Interviewer: The target is large ribosomal subunit protein mL53 from Fukomys damarensis: MAAAMARLGLRSIKEVRVQFCPFEKNVESTRTFLQAVSSEKVRSTNLNCTVIVDVRHDGSEPCVDVLFGDGHRLIMRSAHLTAQEMFVAFASHVQARSSAGNGEKSEAGTGR

The starting minibinder is: SPEEDMRKYLSTLRMLKNLVLANKRLARRKGVPSRFRVRFPEKPKSPLMRELKRRIEALQREQ

Designer: All structures and binding outcomes here are computed predictions, not measurements.

Interviewer: Binder Arg29 forms a salt bridge with target Glu40. With Arg29Tyr, would predicted binding suffer?

Designer: No, predicted binding improves, so this mutant becomes the parent sequence, on which changes are built and judged. The tyrosine makes no lasting contact, but binder Leu26 reaches target Ser44 and binder Arg39 pairs with target Asp54. The benefit may be indirect.

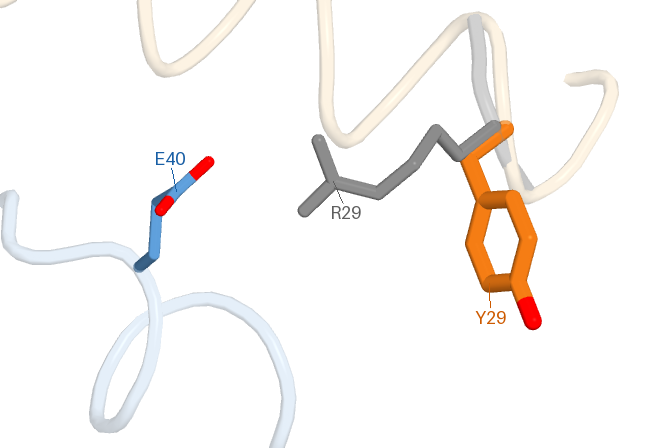
Arg29Tyr beside target Glu40, with the old side chain gray, the new one orange and target residues blue. Only one of the repeated predictions is pictured each time, with dashes for its possible hydrogen bonds; the text goes by what most predictions agree on, which may be fewer bonds.

Interviewer: Phe36, on the binder's strand, rests against target Ser38, Val51 and Val53. Is Phe36Ile expected to weaken the hold?

Designer: Yes, the modelled hold weakens. Isoleucine trades those contacts for target Arg43. Its shorter, beta-branched shape probably fits this patch poorly.

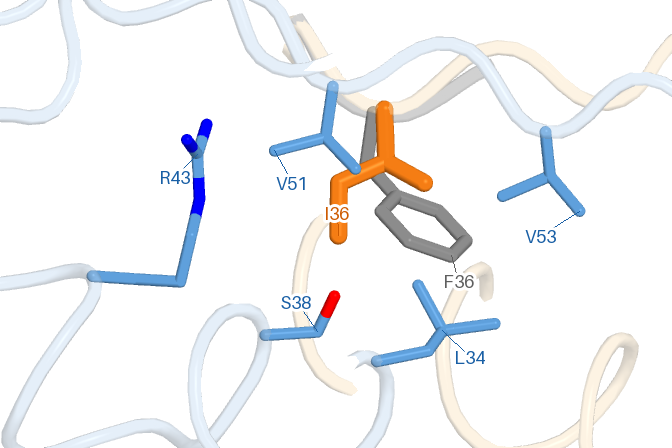
Phe36Ile with target Ser38, Arg43, Val51 and Val53.

Interviewer: Binder loop residue Glu42 pairs with target Arg56 and lies against Asp58. Would Glu42Arg raise or lower predicted binding?

Designer: Lower it, most likely. Arginine finds no stable partner, and losing the salt bridge apparently outweighs relieving any repulsion from target Asp58.

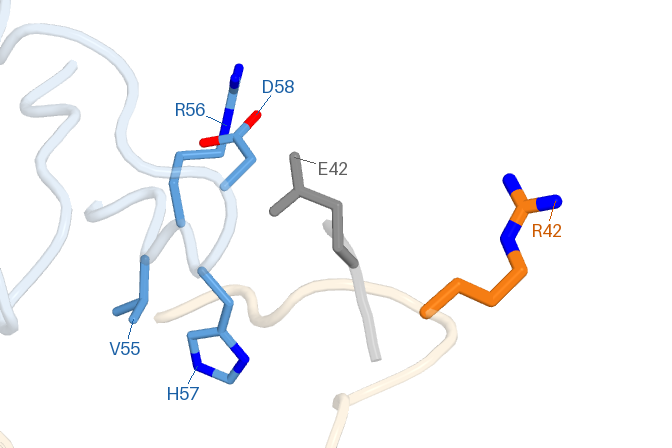
Glu42Arg with target Arg56, His57 and Asp58.

Interviewer: Leu16, in the binder's first helix, touches target Val53. Is Leu16Arg an upgrade?

Designer: No, it's a large predicted downgrade. No reliable bound arrangement emerges, so the new contacts are unknown. Burying a charge against a hydrophobic surface is a plausible cause.

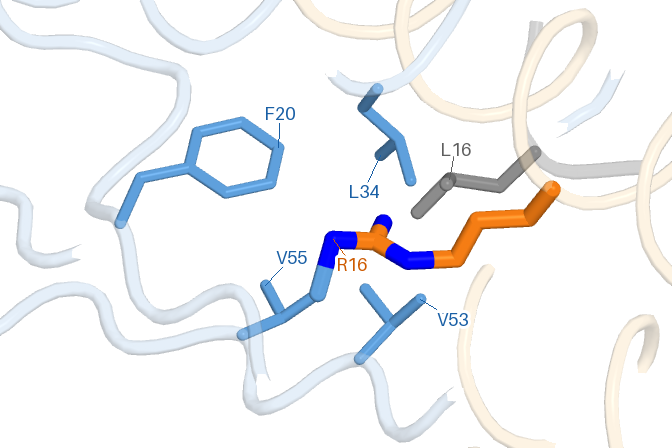
Leu16Arg with target Phe20, Leu34, Val53 and Val55.

Interviewer: Binder Leu26 touches target Glu40, Arg43, Ser44 and Leu47, while binder Lys30 and Met49 touch target Leu47 and Phe23, respectively. Where does a mutant with Leu26Asp, Lys30Arg and Met49Ser stand?

Designer: About level in predicted binding, so the parent sequence stays. Aspartate keeps only target Glu40, and serine loses contact. Arginine retains target Leu47 and adds a salt bridge to Glu40, perhaps offsetting the lost packing.

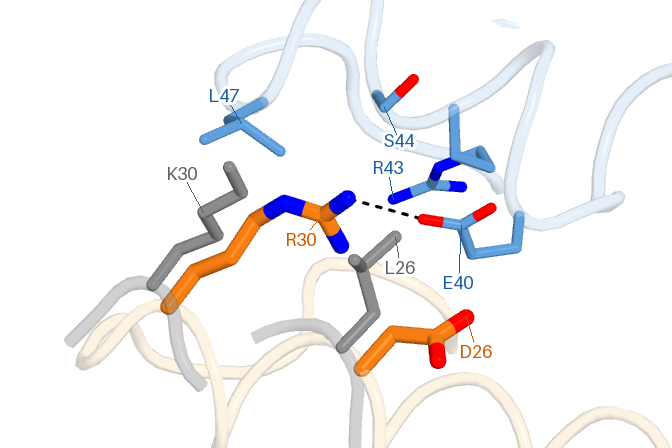
Leu26Asp and Lys30Arg with target Glu40, Arg43, Ser44 and Leu47.

Interviewer: Binder Asp5 touches target Phe23, and binder Leu26 and Glu42 sit as described. Would Asp5Val, Leu26Tyr and Glu42Arg together be predicted to gain or lose affinity?

Designer: They are expected to lose a great deal. Valine keeps target Phe23, tyrosine loses target Arg43, and arginine disengages. The broken salt bridge probably contributes, though the other changes may add to the damage.

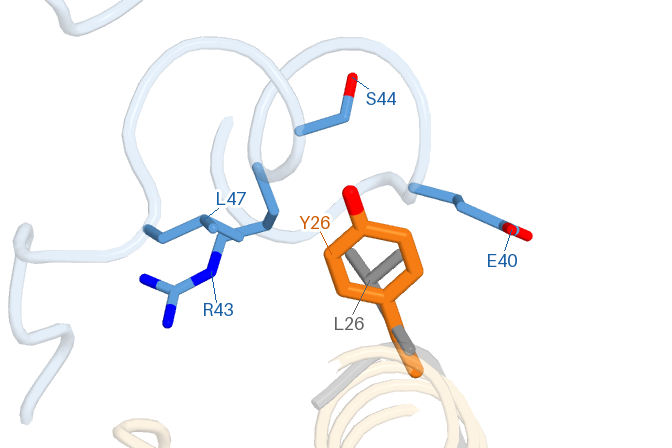
Leu26Tyr with target Glu40, Arg43, Ser44 and Leu47.

Interviewer: Binder loop residue Pro44 leans on target His57. Would binding be expected to suffer with Pro44Asn?

Designer: Yes, predicted binding suffers. Asparagine only grazes that histidine, and the binder's contacts with target Asp54 disappear. Proline's rigidity may help position the loop.

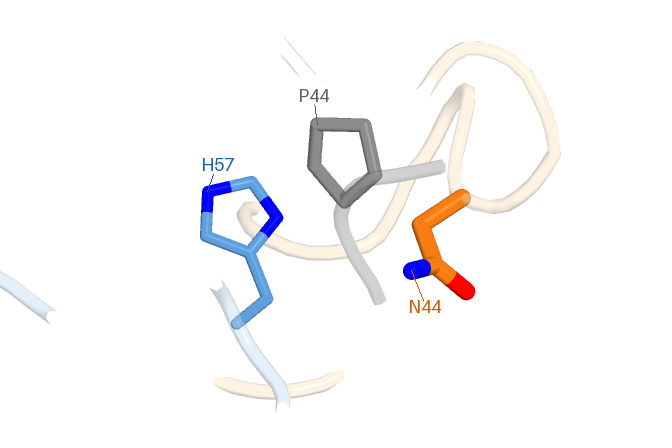
Pro44Asn with target His57.

Interviewer: Met15, in the binder's first helix, meets target Gln35. Does Met15Ala loosen the predicted hold?

Designer: Yes, the computed hold loosens. Alanine still touches that glutamine, but binder Tyr9 loses target Pro22 and His57. A smaller side chain may let the helix settle differently.

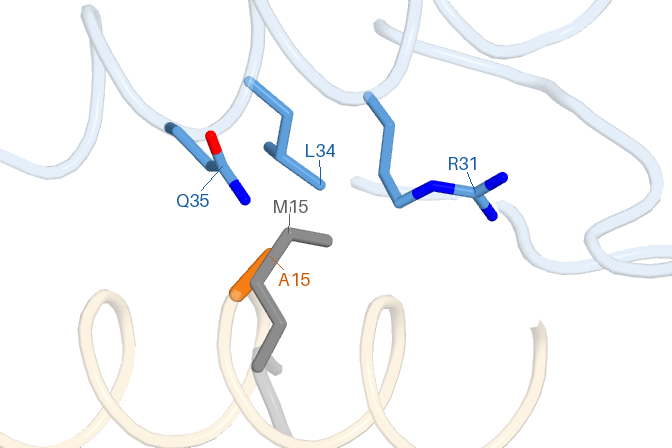
Met15Ala with target Arg31, Leu34 and Gln35.

Interviewer: Binder Phe36 covers target Ser38, Val51 and Val53, while binder Phe40 and Pro41 touch target Val55 and Asp54, respectively. Would Phe36Thr, Phe40Ile and Pro41Tyr raise or lower computed binding?

Designer: Lower it, the prediction says. Isoleucine keeps target Val55, and tyrosine adds packing against target Arg56 and backbone hydrogen bonds to Val55 and His57. Threonine hardly reaches target Val51, a possible cause that this combination cannot isolate.

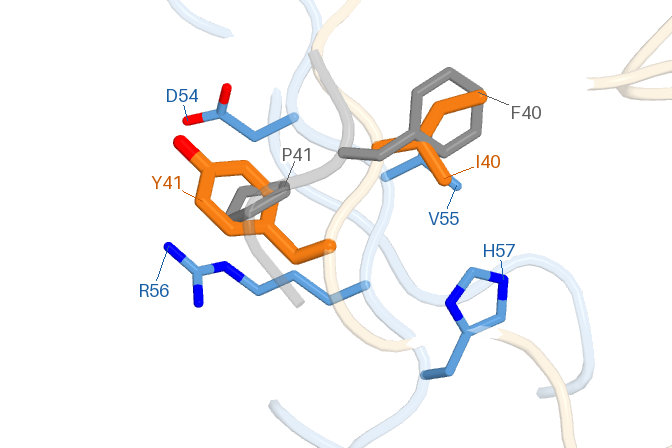
Pro41Tyr and Phe40Ile with target Asp54, Val55, Arg56 and His57.

Interviewer: Binder Lys8 touches target Phe23, while binder Ala22 and Ser46 have no regular partners. Are Lys8Met, Ala22Arg and Ser46Thr an upgrade?

Designer: Yes, a predicted upgrade, and all three enter the parent sequence. Methionine lies against target Phe23, arginine reaches target Glu40, and threonine stays off the interface. A nonpolar chain could suit the ring, and a positive charge the acid, but no single change can be credited.

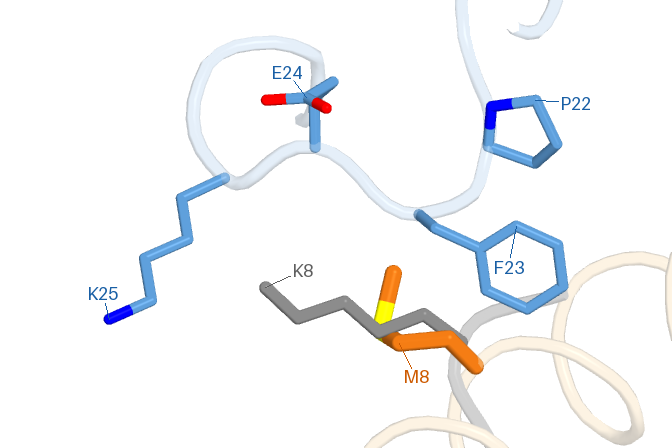
Lys8Met with target Pro22, Phe23, Glu24 and Lys25.

Interviewer: Lys30, late in the binder's first helix, touches target Leu47. Where does Lys30Tyr stand against the new parent sequence?

Designer: Roughly level in the prediction, and it isn't kept. Tyrosine touches the same leucine, suggesting that a ring or lysine's hydrocarbon stem can serve.

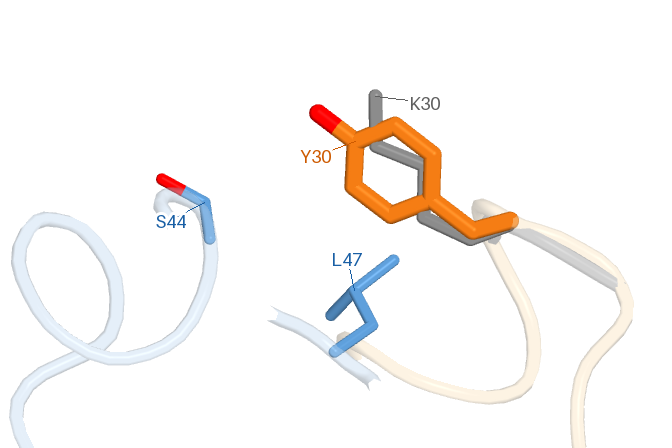
Lys30Tyr with target Ser44 and Leu47.

Interviewer: Binder Leu19 touches target Leu34 and Ser38, while binder Arg39 and Glu42 pair with target Asp54 and Arg56, respectively. Would Leu19Trp, Arg39Gln and Glu42Lys be expected to gain or lose affinity?

Designer: They are predicted to lose it. Tryptophan adds target Gln35 and a hydrogen bond to Ser38, glutamine preserves the backbone pairing, and lysine disengages. Both salt bridges vanish, which may outweigh the gains.

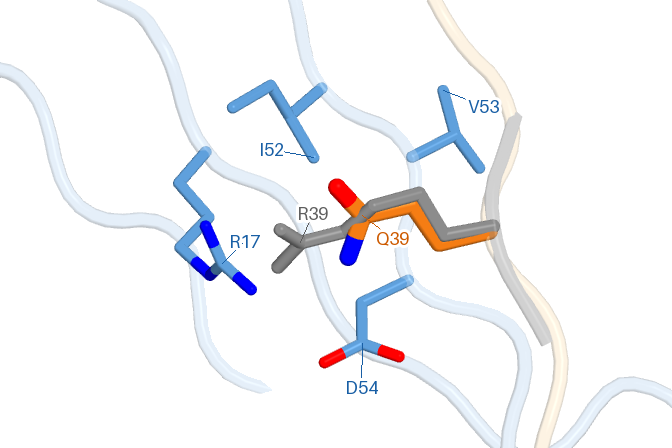
Arg39Gln with target Arg17, Ile52, Val53 and Asp54.

Interviewer: Besides pairing with target Arg56, binder Glu42 hydrogen-bonds to the backbone of target His57. Would modelled binding suffer with Glu42Lys alone?

Designer: Yes, predicted binding suffers badly. Lysine keeps neither interaction. As with arginine, a positive charge seems ill-suited beside target Arg56.

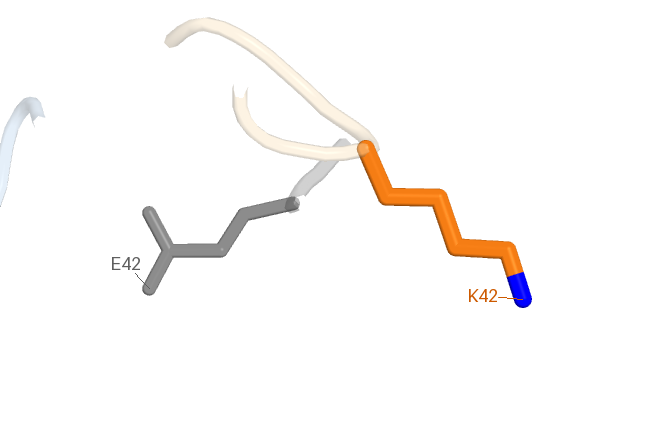
Glu42Lys, with the old binder overlaid on the new pose.

Interviewer: Binder loop residue Arg35 contacts target Asn48 through Val51, while binder Lys30 and Glu42 sit as before. Do Lys30Leu, Arg35Val and Glu42Asn reduce the predicted hold?

Designer: Yes, the modelled hold is reduced. Leucine keeps target Leu47. Valine retains only packing against target Thr50 and the backbone bond to Val51. Asparagine still bonds to target His57 but loses Arg56. Either set of losses could be responsible.

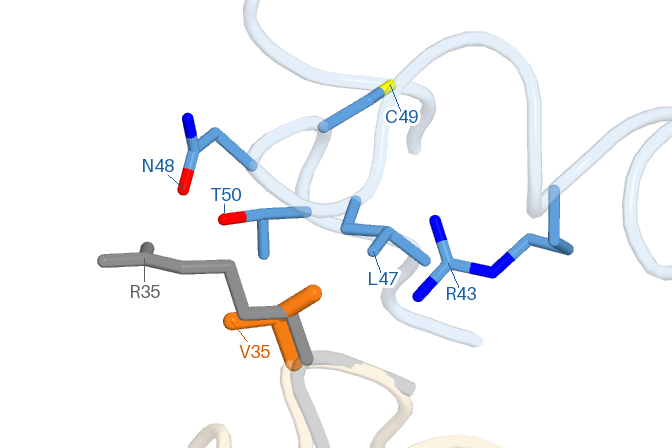
Arg35Val with target Asn48, Cys49 and Thr50.

Interviewer: Binder Arg35 and Phe36 line the target's strand around Val51, and Met49, in the binder's second helix, touches target Pro22, Phe23 and His57. Would Arg35Gln, Phe36Ala and Met49Thr raise or lower predicted binding?

Designer: They are expected to lower it sharply. Glutamine keeps the hydrogen bonds to target Thr50 and Val51, but alanine merely brushes the target and threonine loses contact. Removing hydrophobic packing in two places is the likely cost.

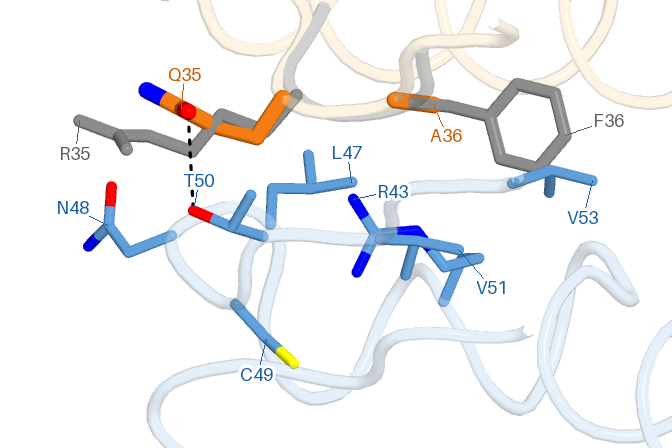
Arg35Gln and Phe36Ala with target Asn48, Thr50, Val51 and Val53.

Interviewer: Given binder Phe36's contacts with target Ser38, Val51 and Val53, is Phe36Leu an upgrade?

Designer: No, it's a predicted sideways move and isn't adopted. Leucine keeps only target Val51. Isoleucine, threonine and alanine all lose or weaken that contact, so reaching it may be what matters.

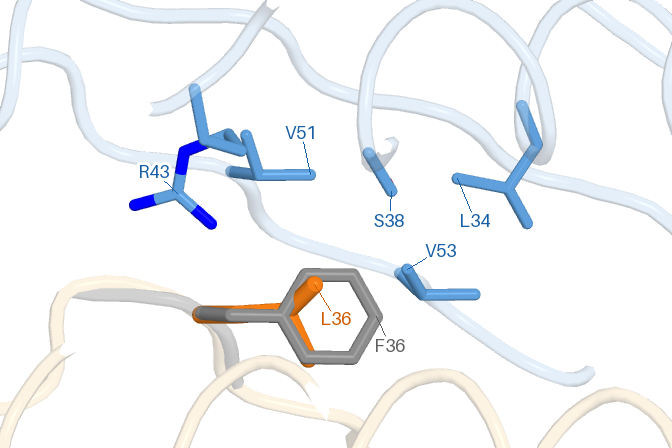
Phe36Leu with target Ser38, Val51 and Val53.

Interviewer: Binder loop residue Pro41 rests on target Asp54. Where does Pro41Lys stand?

Designer: Far behind the parent sequence in predicted binding. Lysine keeps target Asp54 and adds Arg56 and a backbone bond to Val55, so its own contacts don't explain the drop. The loop may need proline's stiffness.

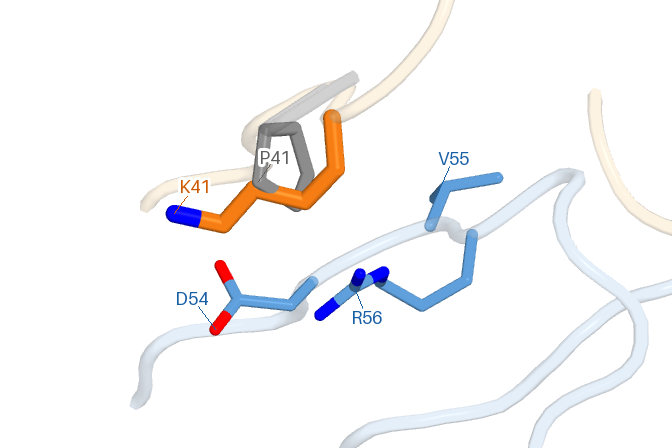
Pro41Lys with target Asp54, Val55 and Arg56.

Interviewer: Which design comes out best overall?

Designer: The one carrying Lys8Met, Ala22Arg, Arg29Tyr and Ser46Thr, predicted to bind far better than the start: SPEEDMRMYLSTLRMLKNLVLRNKRLARYKGVPSRFRVRFPEKPKTPLMRELKRRIEALQREQ

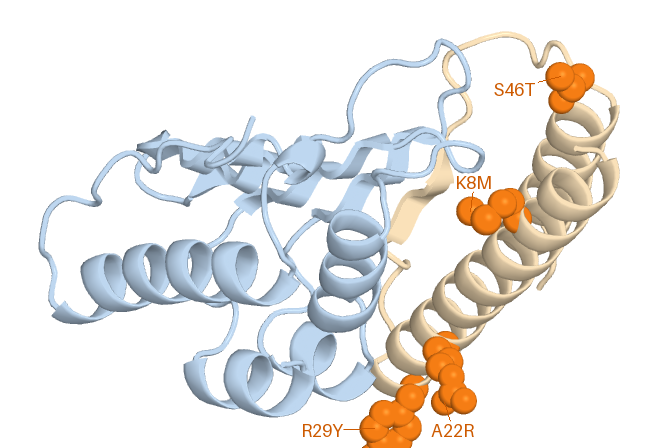
The final complex, with the target pale blue, the binder pale orange and side chains that differ from the start as orange spheres.

Interviewer: What does this target want from a binder?

Designer: The predictions favor backbone pairing of binder Arg35, Arg37 and Arg39 with target Val51, Val53 and Val55, supported by hydrophobic side chains: binder Met15, Leu16, and phenylalanine or leucine at 36. In the binder's loop, they favor prolines at 41 and 44 and glutamate at 42, facing target Arg56. Binder Met8 near target Phe23 and binder Arg22 near target Glu40 are supported only as a group with binder Thr46.

On the binder's first helix, position 30 appears tolerant, and 29 needs no salt bridge. The predictions argue against arginine at 16, positive charge at 42, alanine at 15, small or beta-branched residues at 36, and replacing either of those prolines, even when the replacement adds contacts.